# Mutating a nanobody against an EthD domain-containing protein

The starting design is a 125-residue nanobody (VHH) modelled against an EthD domain-containing protein from Actinomycetota.

Target sequence: MPKGVMVIQTSPSDPSREDEFNEWYSNTHLPEVCEVPGIVAARRYRVLDDTDPARHSYLAIYELEADDLTATLKELRARTASGQIGLSDTLRLDPPPSIAIYELLE

Starting nanobody: QVQLVESGGGLVQAGGSLRLACIASGRTSGIAIYAWFRQAPGKEREFVAAILVVQNIAYYGESVKGRFTISRDNAKNTVYLQMNRLKPEDTAVYFCAADEEGDVYGAARGELDFWGQGTQVTVSS

Predicted starting complex, target first:
Amino acid sequence: MPKGVMVIQTSPSDPSREDEFNEWYSNTHLPEVCEVPGIVAARRYRVLDDTDPARHSYLAIYELEADDLTATLKELRARTASGQIGLSDTLRLDPPPSIAIYELLE
Amino acid sequence: QVQLVESGGGLVQAGGSLRLACIASGRTSGIAIYAWFRQAPGKEREFVAAILVVQNIAYYGESVKGRFTISRDNAKNTVYLQMNRLKPEDTAVYFCAADEEGDVYGAARGELDFWGQGTQVTVSS
């Protein structure tokens, strides 16, 4: 079974709402994303050396185990569109979050 | 198939306000996100605002945050952009866009399937 990671970099929409962003992301968003079949675990990280204002402040790494890793993203988007996975206005879209998927090397 | 028609553009003096409307028609029930973009002559298209349909959550570009408000009237299939404290730098053609997938990240980059023809906003000093 293919294994991989989904790497998402995000920032709060406003520095004054950073605590609200982190509370939502960790306690609501992360669990909802991990309910998607094929997303089996997640961890969050804060940028350690924030000397580049273009760099996002936070990183989420989701562990993937699925027969079709790109189908996992499709299901994630569908649940977001339906509202099953909630989003927050504390999420910054300008610049947009980054997303990348990597397959585990054997 | 979805059609989007913008209206409400025009000439306004700096410090003034305008309200743009985008009327959606066709198979609108599948739309997950609406957005506004703008493009000034000789410049790249710029993200202005987006709204998630189901969650009713709004997002804004950094240059308009605090001055512009996106909202939606579900009964009228209409999305609005309220633009306050307008500046000459806001002069552009404003485009409404929509997409059926809930990819807010792609939407902010302008990766949306449906686009209107645009409405001109001119802010004089």

Numbering runs sequentially along each chain, not by an antibody scheme. All structures, and every verdict on whether binding rises, falls or holds, come from computation rather than measurement.

The nanobody sits mainly on a long target loop. Its Leu52, Ile57 and Tyr59 (CDR2), Val104, Tyr105 and Ala108 (CDR3), and framework Phe47 cover a hydrophobic patch built around target Leu87, Leu91 and Leu93. Binder Gln55, Tyr59 and Arg109 hydrogen-bond to the target backbone, while binder Glu62 and Glu101 form salt bridges with target Arg92 and Arg77, respectively.

Each step mutates the incumbent, the best design so far, and is compared with it. Mutations always refer to the nanobody.

## Step 1: p.Tyr105Phe and p.Ala108Ile

In CDR3, Tyr105 rests against target Ile8, Leu91 and Pro97, and Ala108 against target Leu93 and Pro96. Predicted binding is greatly reduced, and the starting design stays. The variant cannot be placed reliably on the target. Either the missing hydroxyl or the added bulk could be responsible.

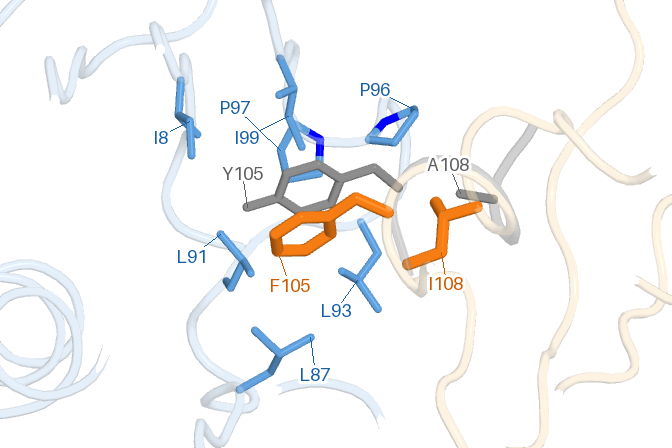
p.Tyr105Phe and p.Ala108Ile near target Ile8, Leu91, Leu93, Pro96 and Pro97, with old side chains gray, new ones orange and target residues blue. Each close-up shows one of several predicted models, with close polar atoms joined by dashes; the text goes by what most predictions agree on, which may be fewer bonds.

## Step 2: p.Ala108Leu

Ala108, lying against target Leu93 and Pro96, now changes alone. The modelled interface deteriorates sharply, and the mutation is dropped. Again no dependable pose emerges. With both isoleucine and leucine faring badly, the likely explanation is that this spot, although hydrophobic, has little room beyond a methyl group.

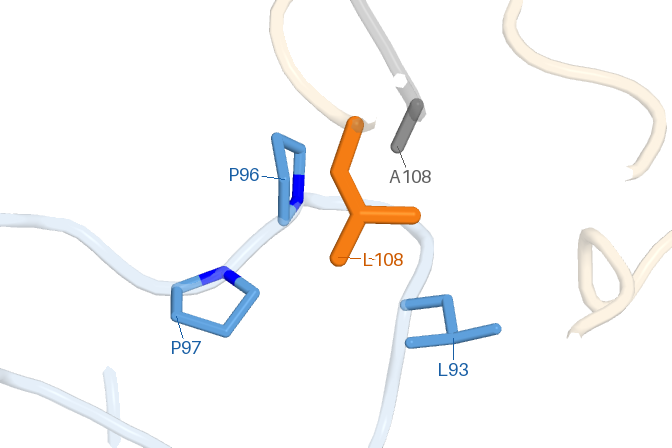
p.Ala108Leu beside target Leu93, Pro96 and Pro97.

## Step 3: p.Gly30Asp and p.Ile57Phe

Gly30 in CDR1 has no lasting target contact, while Ile57 in CDR2 touches target Leu87, Ser88 and Asp89. Predicted binding is greatly improved, and this variant becomes the incumbent.

Asp30 also stays clear of the target. Phe57 trades target Asp89 for Leu93, and binder Gln55 gains a hydrogen bond to the backbone of target Ile85. However, binder Tyr59 loses its hold on target Ser88, and binder Glu62 its salt bridge. The ring may cover the leucine patch better, but its effect cannot be separated from that of Asp30.

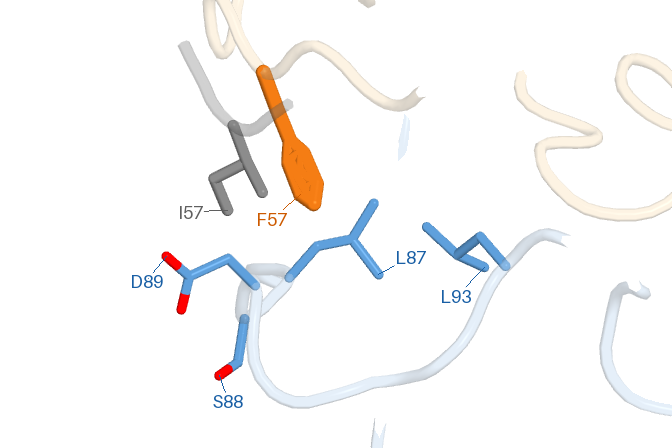
p.Ile57Phe among target Leu87, Ser88, Asp89 and Leu93.

## Step 4: p.Phe57Leu and p.Arg109Ser

Phe57 contacts target Leu87, Ser88 and Leu93, and Arg109 in CDR3 leans on target Pro96. The pair is predicted to weaken binding severely and is discarded. The model finds no convincing placement. Both side chains shrink, so lost packing at either site is plausible.

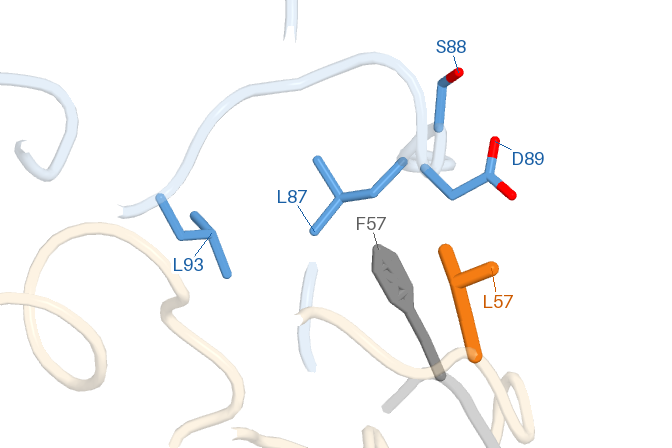
p.Phe57Leu with target Leu87, Ser88, Asp89 and Leu93.

## Step 5: p.Phe57Ile and p.Arg109Ser

Serine again replaces the arginine beside target Pro96, while position 57, on the leucine patch, returns to isoleucine. Predicted binding is again greatly reduced, and the incumbent stands. The pose is uncertain. Since Ile57 gave a defined complex at the start, suspicion falls on Ser109, though it is not tested alone.

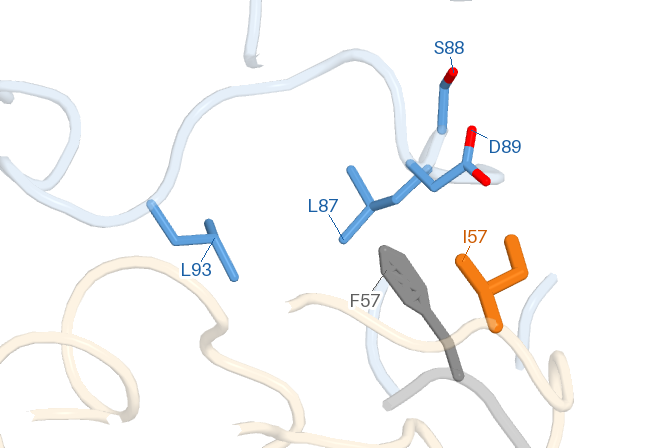
p.Phe57Ile with target Leu87, Ser88, Asp89 and Leu93.

## Step 6: p.Glu101Asp

In the incumbent, Glu101 of CDR3 only grazes target Lys74 and Arg77. The modelled interface improves, and Asp101 is carried forward. It settles against target Arg77 and forms a salt bridge. The charge is the same, so the shorter, less flexible side chain probably holds its carboxylate in a better position.

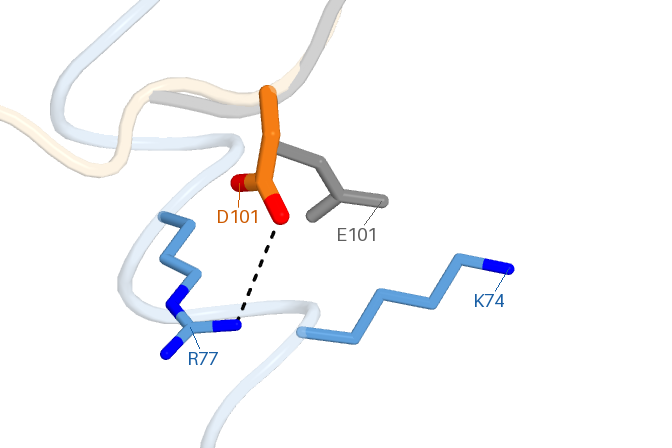
p.Glu101Asp near target Lys74 and Arg77.

## Step 7: p.Ala32Gly and p.Val104Ile

Ala32 in CDR1 brushes target Ala81, and Val104 in CDR3 sits on target Leu87 and Leu93. Predicted binding is reduced by a wide margin, so neither mutation is kept. Gly32 has no stable contact, while Ile104 touches the same leucines as valine. These small differences do not explain the drop; a looser CDR1 or crowding at position 104 are possibilities.

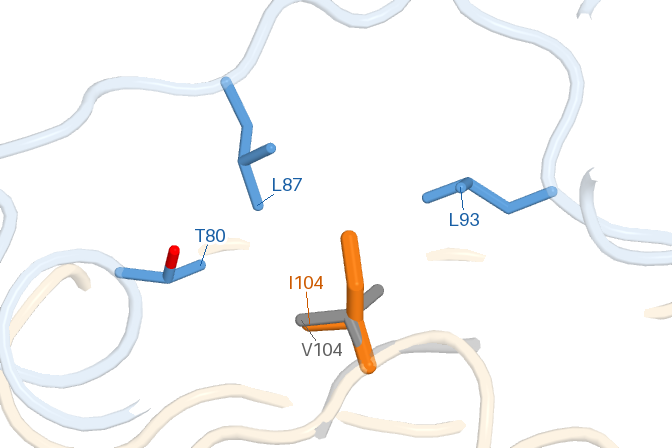
p.Val104Ile near target Thr80, Leu87 and Leu93.

## Step 8: p.Asp101Tyr

Asp101 lies against target Arg77 and pairs with its charge. Tyrosine here is predicted to weaken binding greatly, and aspartate stays. Tyr101 finds no lasting contact. Neighbouring binder Asp103 also loses its salt bridge with target Arg77, and binder Gln55 its bond to target Ile85. A bulky neutral ring appears to disrupt the acidic cluster facing the arginine.

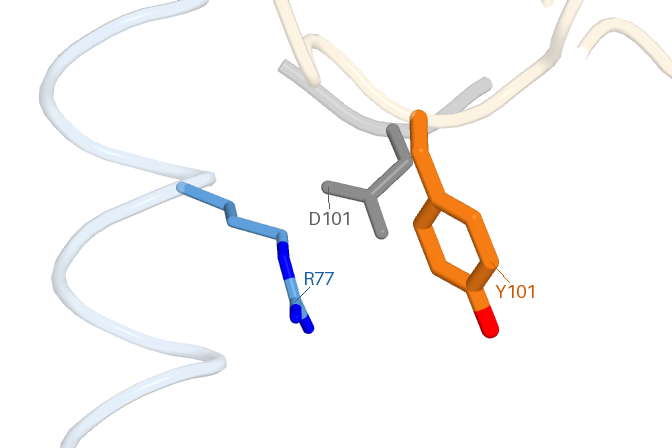
p.Asp101Tyr beside target Arg77.

## Step 9: p.Phe57Ile and p.Asp103Asn

Phe57 now touches target Leu87, Ser88, Asp89 and Leu93, and Asp103 in CDR3 forms a salt bridge with target Arg77. Predicted binding is essentially unchanged, and the incumbent is retained.

Ile57 gives up target Leu93, and Asn103 still touches target Arg77 without the charge pairing. Binder Tyr59 regains its bond to target Ser88, while binder Gln55 loses one to target Leu87. Gains may offset losses, but neither the ring nor this salt bridge looks indispensable.

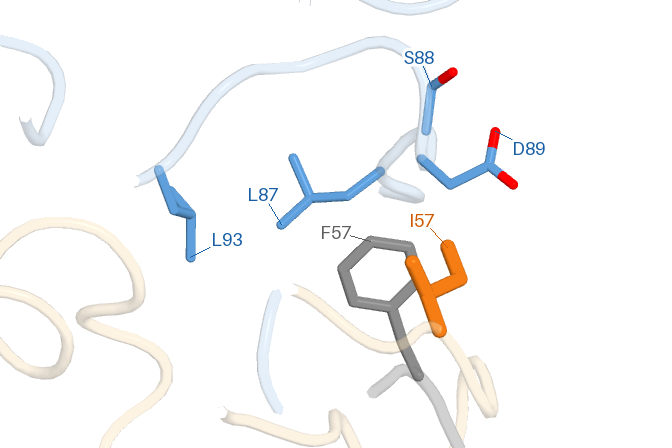
p.Phe57Ile alongside target Leu87, Ser88, Asp89 and Leu93.

## Step 10: p.Phe57Val and p.Ala58Lys

Phe57 spans target Leu87, Ser88, Asp89 and Leu93, whereas its CDR2 neighbour Ala58 makes no consistent contact. Together the mutations are predicted to strengthen binding, giving a new incumbent.

Val57 touches only target Asp89, which Lys58 just reaches. Binder Phe47 shifts from target Asp94 to Leu93, and binder Ala32 and Gln55 gain contacts with target Ala81 and Gly86, respectively. A positive charge near the aspartate may help, as may the resettled packing, but neither mutation is isolated.

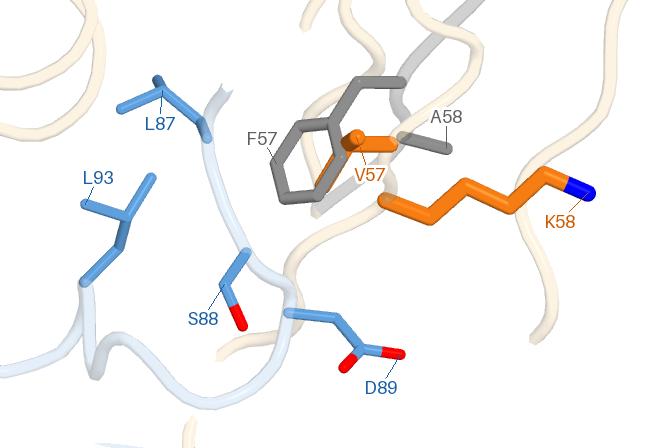
p.Phe57Val and p.Ala58Lys near target Leu87, Ser88, Asp89 and Leu93.

## Step 11: p.Tyr59Asn and p.Asp103Ser

Tyr59 in CDR2 hydrogen-bonds to the backbone of target Ser88 and lies across target Leu91 and Leu93. Asp103 pairs with target Arg77. The modelled interface deteriorates badly, and both mutations are rejected. No trustworthy pose remains. Neutralizing position 103 was tolerated in step 9, which makes the lost tyrosine the likelier cause.

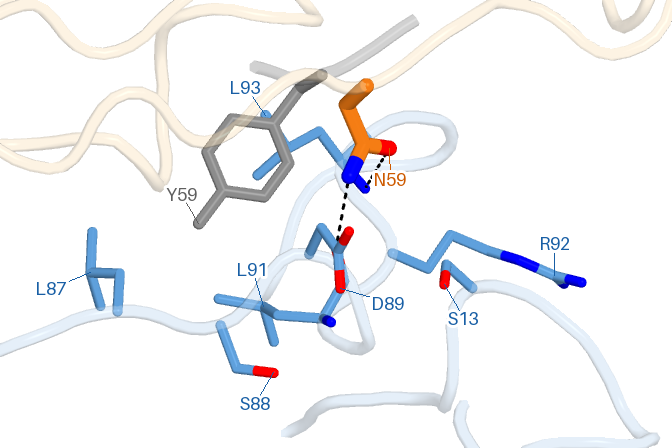
p.Tyr59Asn with target Ser88, Leu91, Leu93 and nearby residues.

## Step 12: p.Lys58Arg and p.Tyr105Phe

Lys58 skims target Asp89, and Tyr105 contacts target Ile8, Leu91, Leu93 and Pro97. Predicted binding is about unchanged, so Lys58 and Tyr105 stay. Arg58 makes the same glancing contact, and Phe105 keeps all those partners except target Leu93. The hydroxyl seems dispensable, which points to Ile108 as the main problem in step 1.

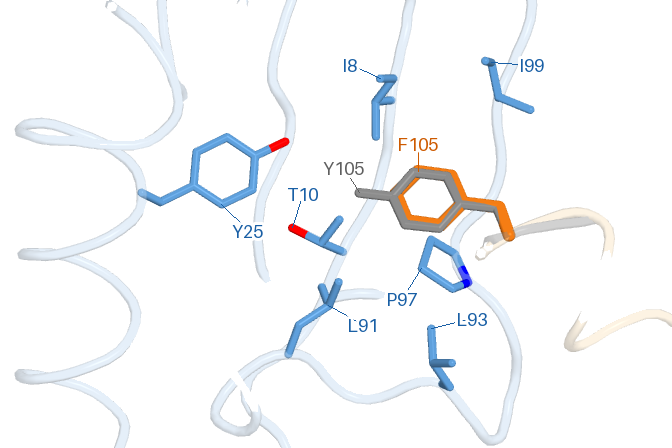
p.Tyr105Phe among target Ile8, Leu91, Leu93 and Pro97.

## Step 13: p.Arg109Ala

Arg109 rests on target Pro96 and here hydrogen-bonds to the backbone of target Pro97. Predicted binding is reduced, and arginine is kept. Ala109 still touches target Pro96 but loses the hydrogen bond, and binder Tyr105 slips off target Leu93. Arginine's long reach and polar tip probably secure this edge, consistent with the serine variants.

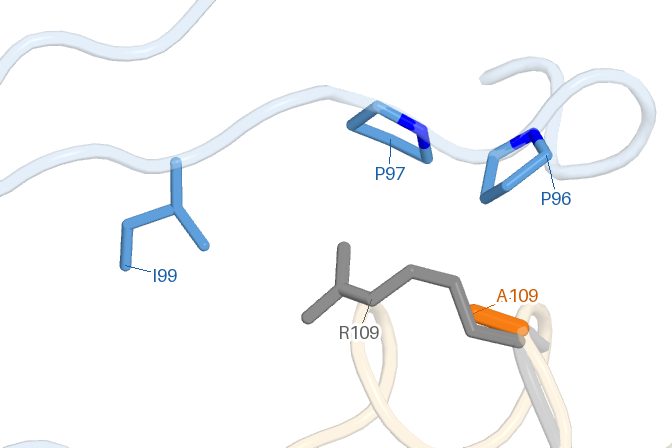
p.Arg109Ala near target Pro96, Pro97 and Ile99.

## Step 14: p.Gln55Tyr and p.Tyr59Ala

Gln55 in CDR2 hydrogen-bonds to the backbone of target Thr80, Ile85 and Leu87. Tyr59 bonds to target Ser88 and covers target Leu91 and Leu93. This combination is predicted to weaken binding drastically and is set aside. The complex is poorly defined. Tyrosine is unlikely to reproduce the amide's bonding pattern, and alanine cannot replace a ring, so either mutation could suffice.

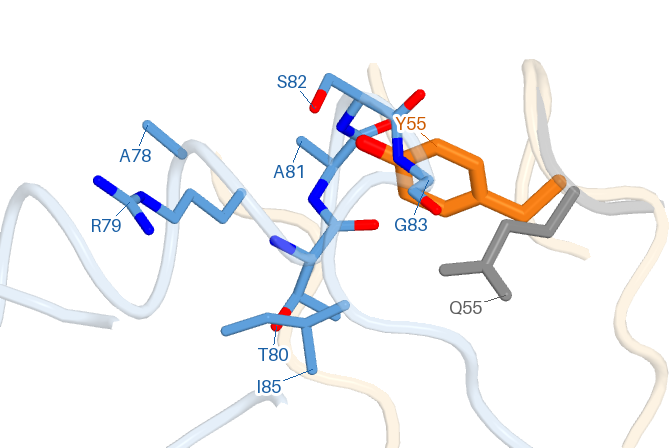
p.Gln55Tyr, laid onto the earlier design's pose, near target Thr80, Ser82, Gly83 and Ile85.

## Step 15: p.Val54Phe and p.Tyr105His

Val54 in CDR2 touches target Ser82, and Tyr105 sits among target Ile8, Leu91, Leu93 and Pro97. Predicted binding is much reduced, leaving the incumbent in place. The variant has no reliable orientation. Histidine may be too polar for a site that accepts phenylalanine, or Phe54 may crowd the target helix.

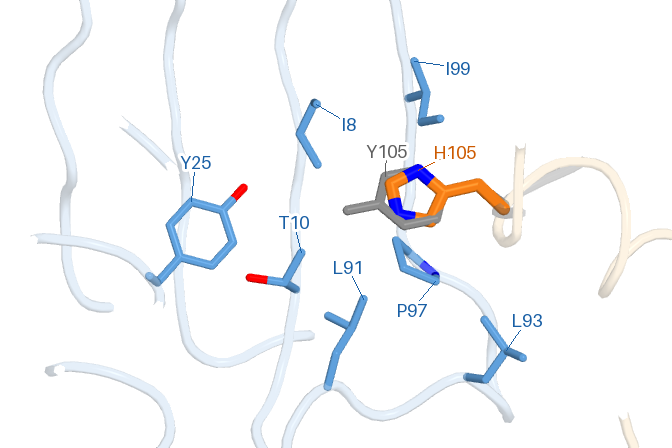
p.Tyr105His among target Ile8, Leu91, Leu93 and Pro97.

## Step 16: p.Leu52Ile and p.Tyr59Val

Leu52 in CDR2 meets target Leu87, while Tyr59 engages target Ser88, Leu91 and Leu93. The modelled interface deteriorates steeply, and the pair is not adopted. Placement is once more uncertain. Valine, like asparagine and alanine, lacks tyrosine's ring and reach, a plausible common cause, although each came with a second mutation.

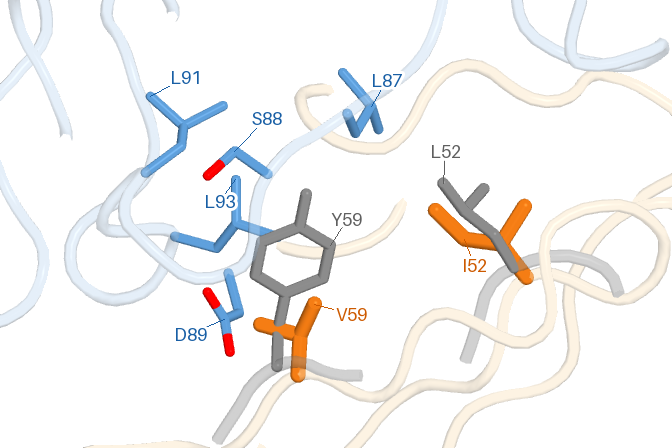
p.Tyr59Val and p.Leu52Ile near target Leu87, Ser88, Leu91 and Leu93.

## Step 17: p.Gly102Trp and p.Arg109Ile

Gly102 in CDR3 makes a backbone-to-backbone hydrogen bond with target Arg77, and Arg109 holds target Pro96 and Pro97. Predicted binding is greatly reduced, and the incumbent remains.

Both hydrogen bonds disappear: Trp102 now touches target Leu93, and Ile109 target Asp94. Binder Glu62 also loses its salt bridge with target Arg92. The changed partners suggest that the nanobody has shifted, perhaps because tryptophan cannot fit where glycine did, or because the arginine anchor is gone.

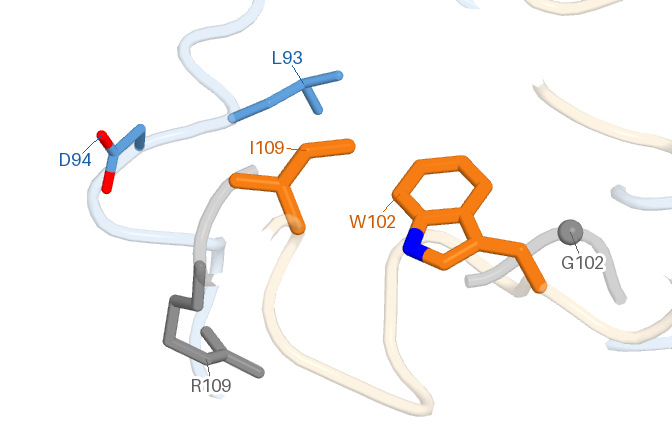
p.Arg109Ile and p.Gly102Trp near target Leu93 and Asp94, with the old binder laid onto the new pose.

## The final design

The best design is that of step 10, which differs from the start by p.Gly30Asp, p.Ile57Val, p.Ala58Lys and p.Glu101Asp. Its predicted binding is greatly improved over the start, and its interface is modelled with confidence.

Final nanobody: QVQLVESGGGLVQAGGSLRLACIASGRTSDIAIYAWFRQAPGKEREFVAAILVVQNVKYYGESVKGRFTISRDNAKNTVYLQMNRLKPEDTAVYFCAADEDGDVYGAARGELDFWGQGTQVTVSS

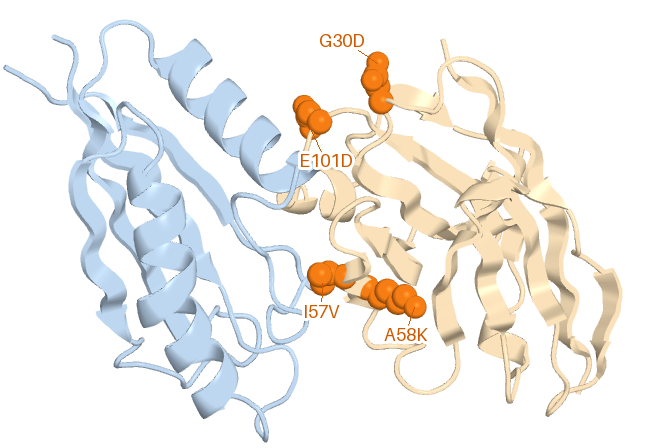
The whole final complex, with the target pale blue, the binder pale orange and side chains that differ from the start as orange spheres.

## What this target wants from a binder

The predictions favor aromatic cover of the patch around target Leu91 and Leu93: tyrosine at binder position 59, which also reaches the target backbone, and tyrosine or phenylalanine at 105. Alanine suits the apparently tight position 108. Binder Phe47, Leu52 and Val104 complete the hydrophobic contact, while position 57 accepts isoleucine, phenylalanine or valine, depending on accompanying mutations.

Around that core, the models favor binder Gln55 and Arg109 for hydrogen bonds to the target backbone, and aspartate at 101 facing target Arg77. Beside it, binder Gly102 bonds through its backbone and Asp103 supplies the final design's salt bridge to that arginine, although asparagine appears tolerable there. Binder Glu62 pairs with target Arg92, and lysine or arginine fits at 58, near target Asp89.

Single mutations argue against leucine at 108, tyrosine at 101 and alanine at 109. On the weaker evidence of paired mutations, the predictions also disfavor removing the ring at 59, putting histidine at 105, adding bulk at 54, 55, 102 or 104, and placing glycine at 32.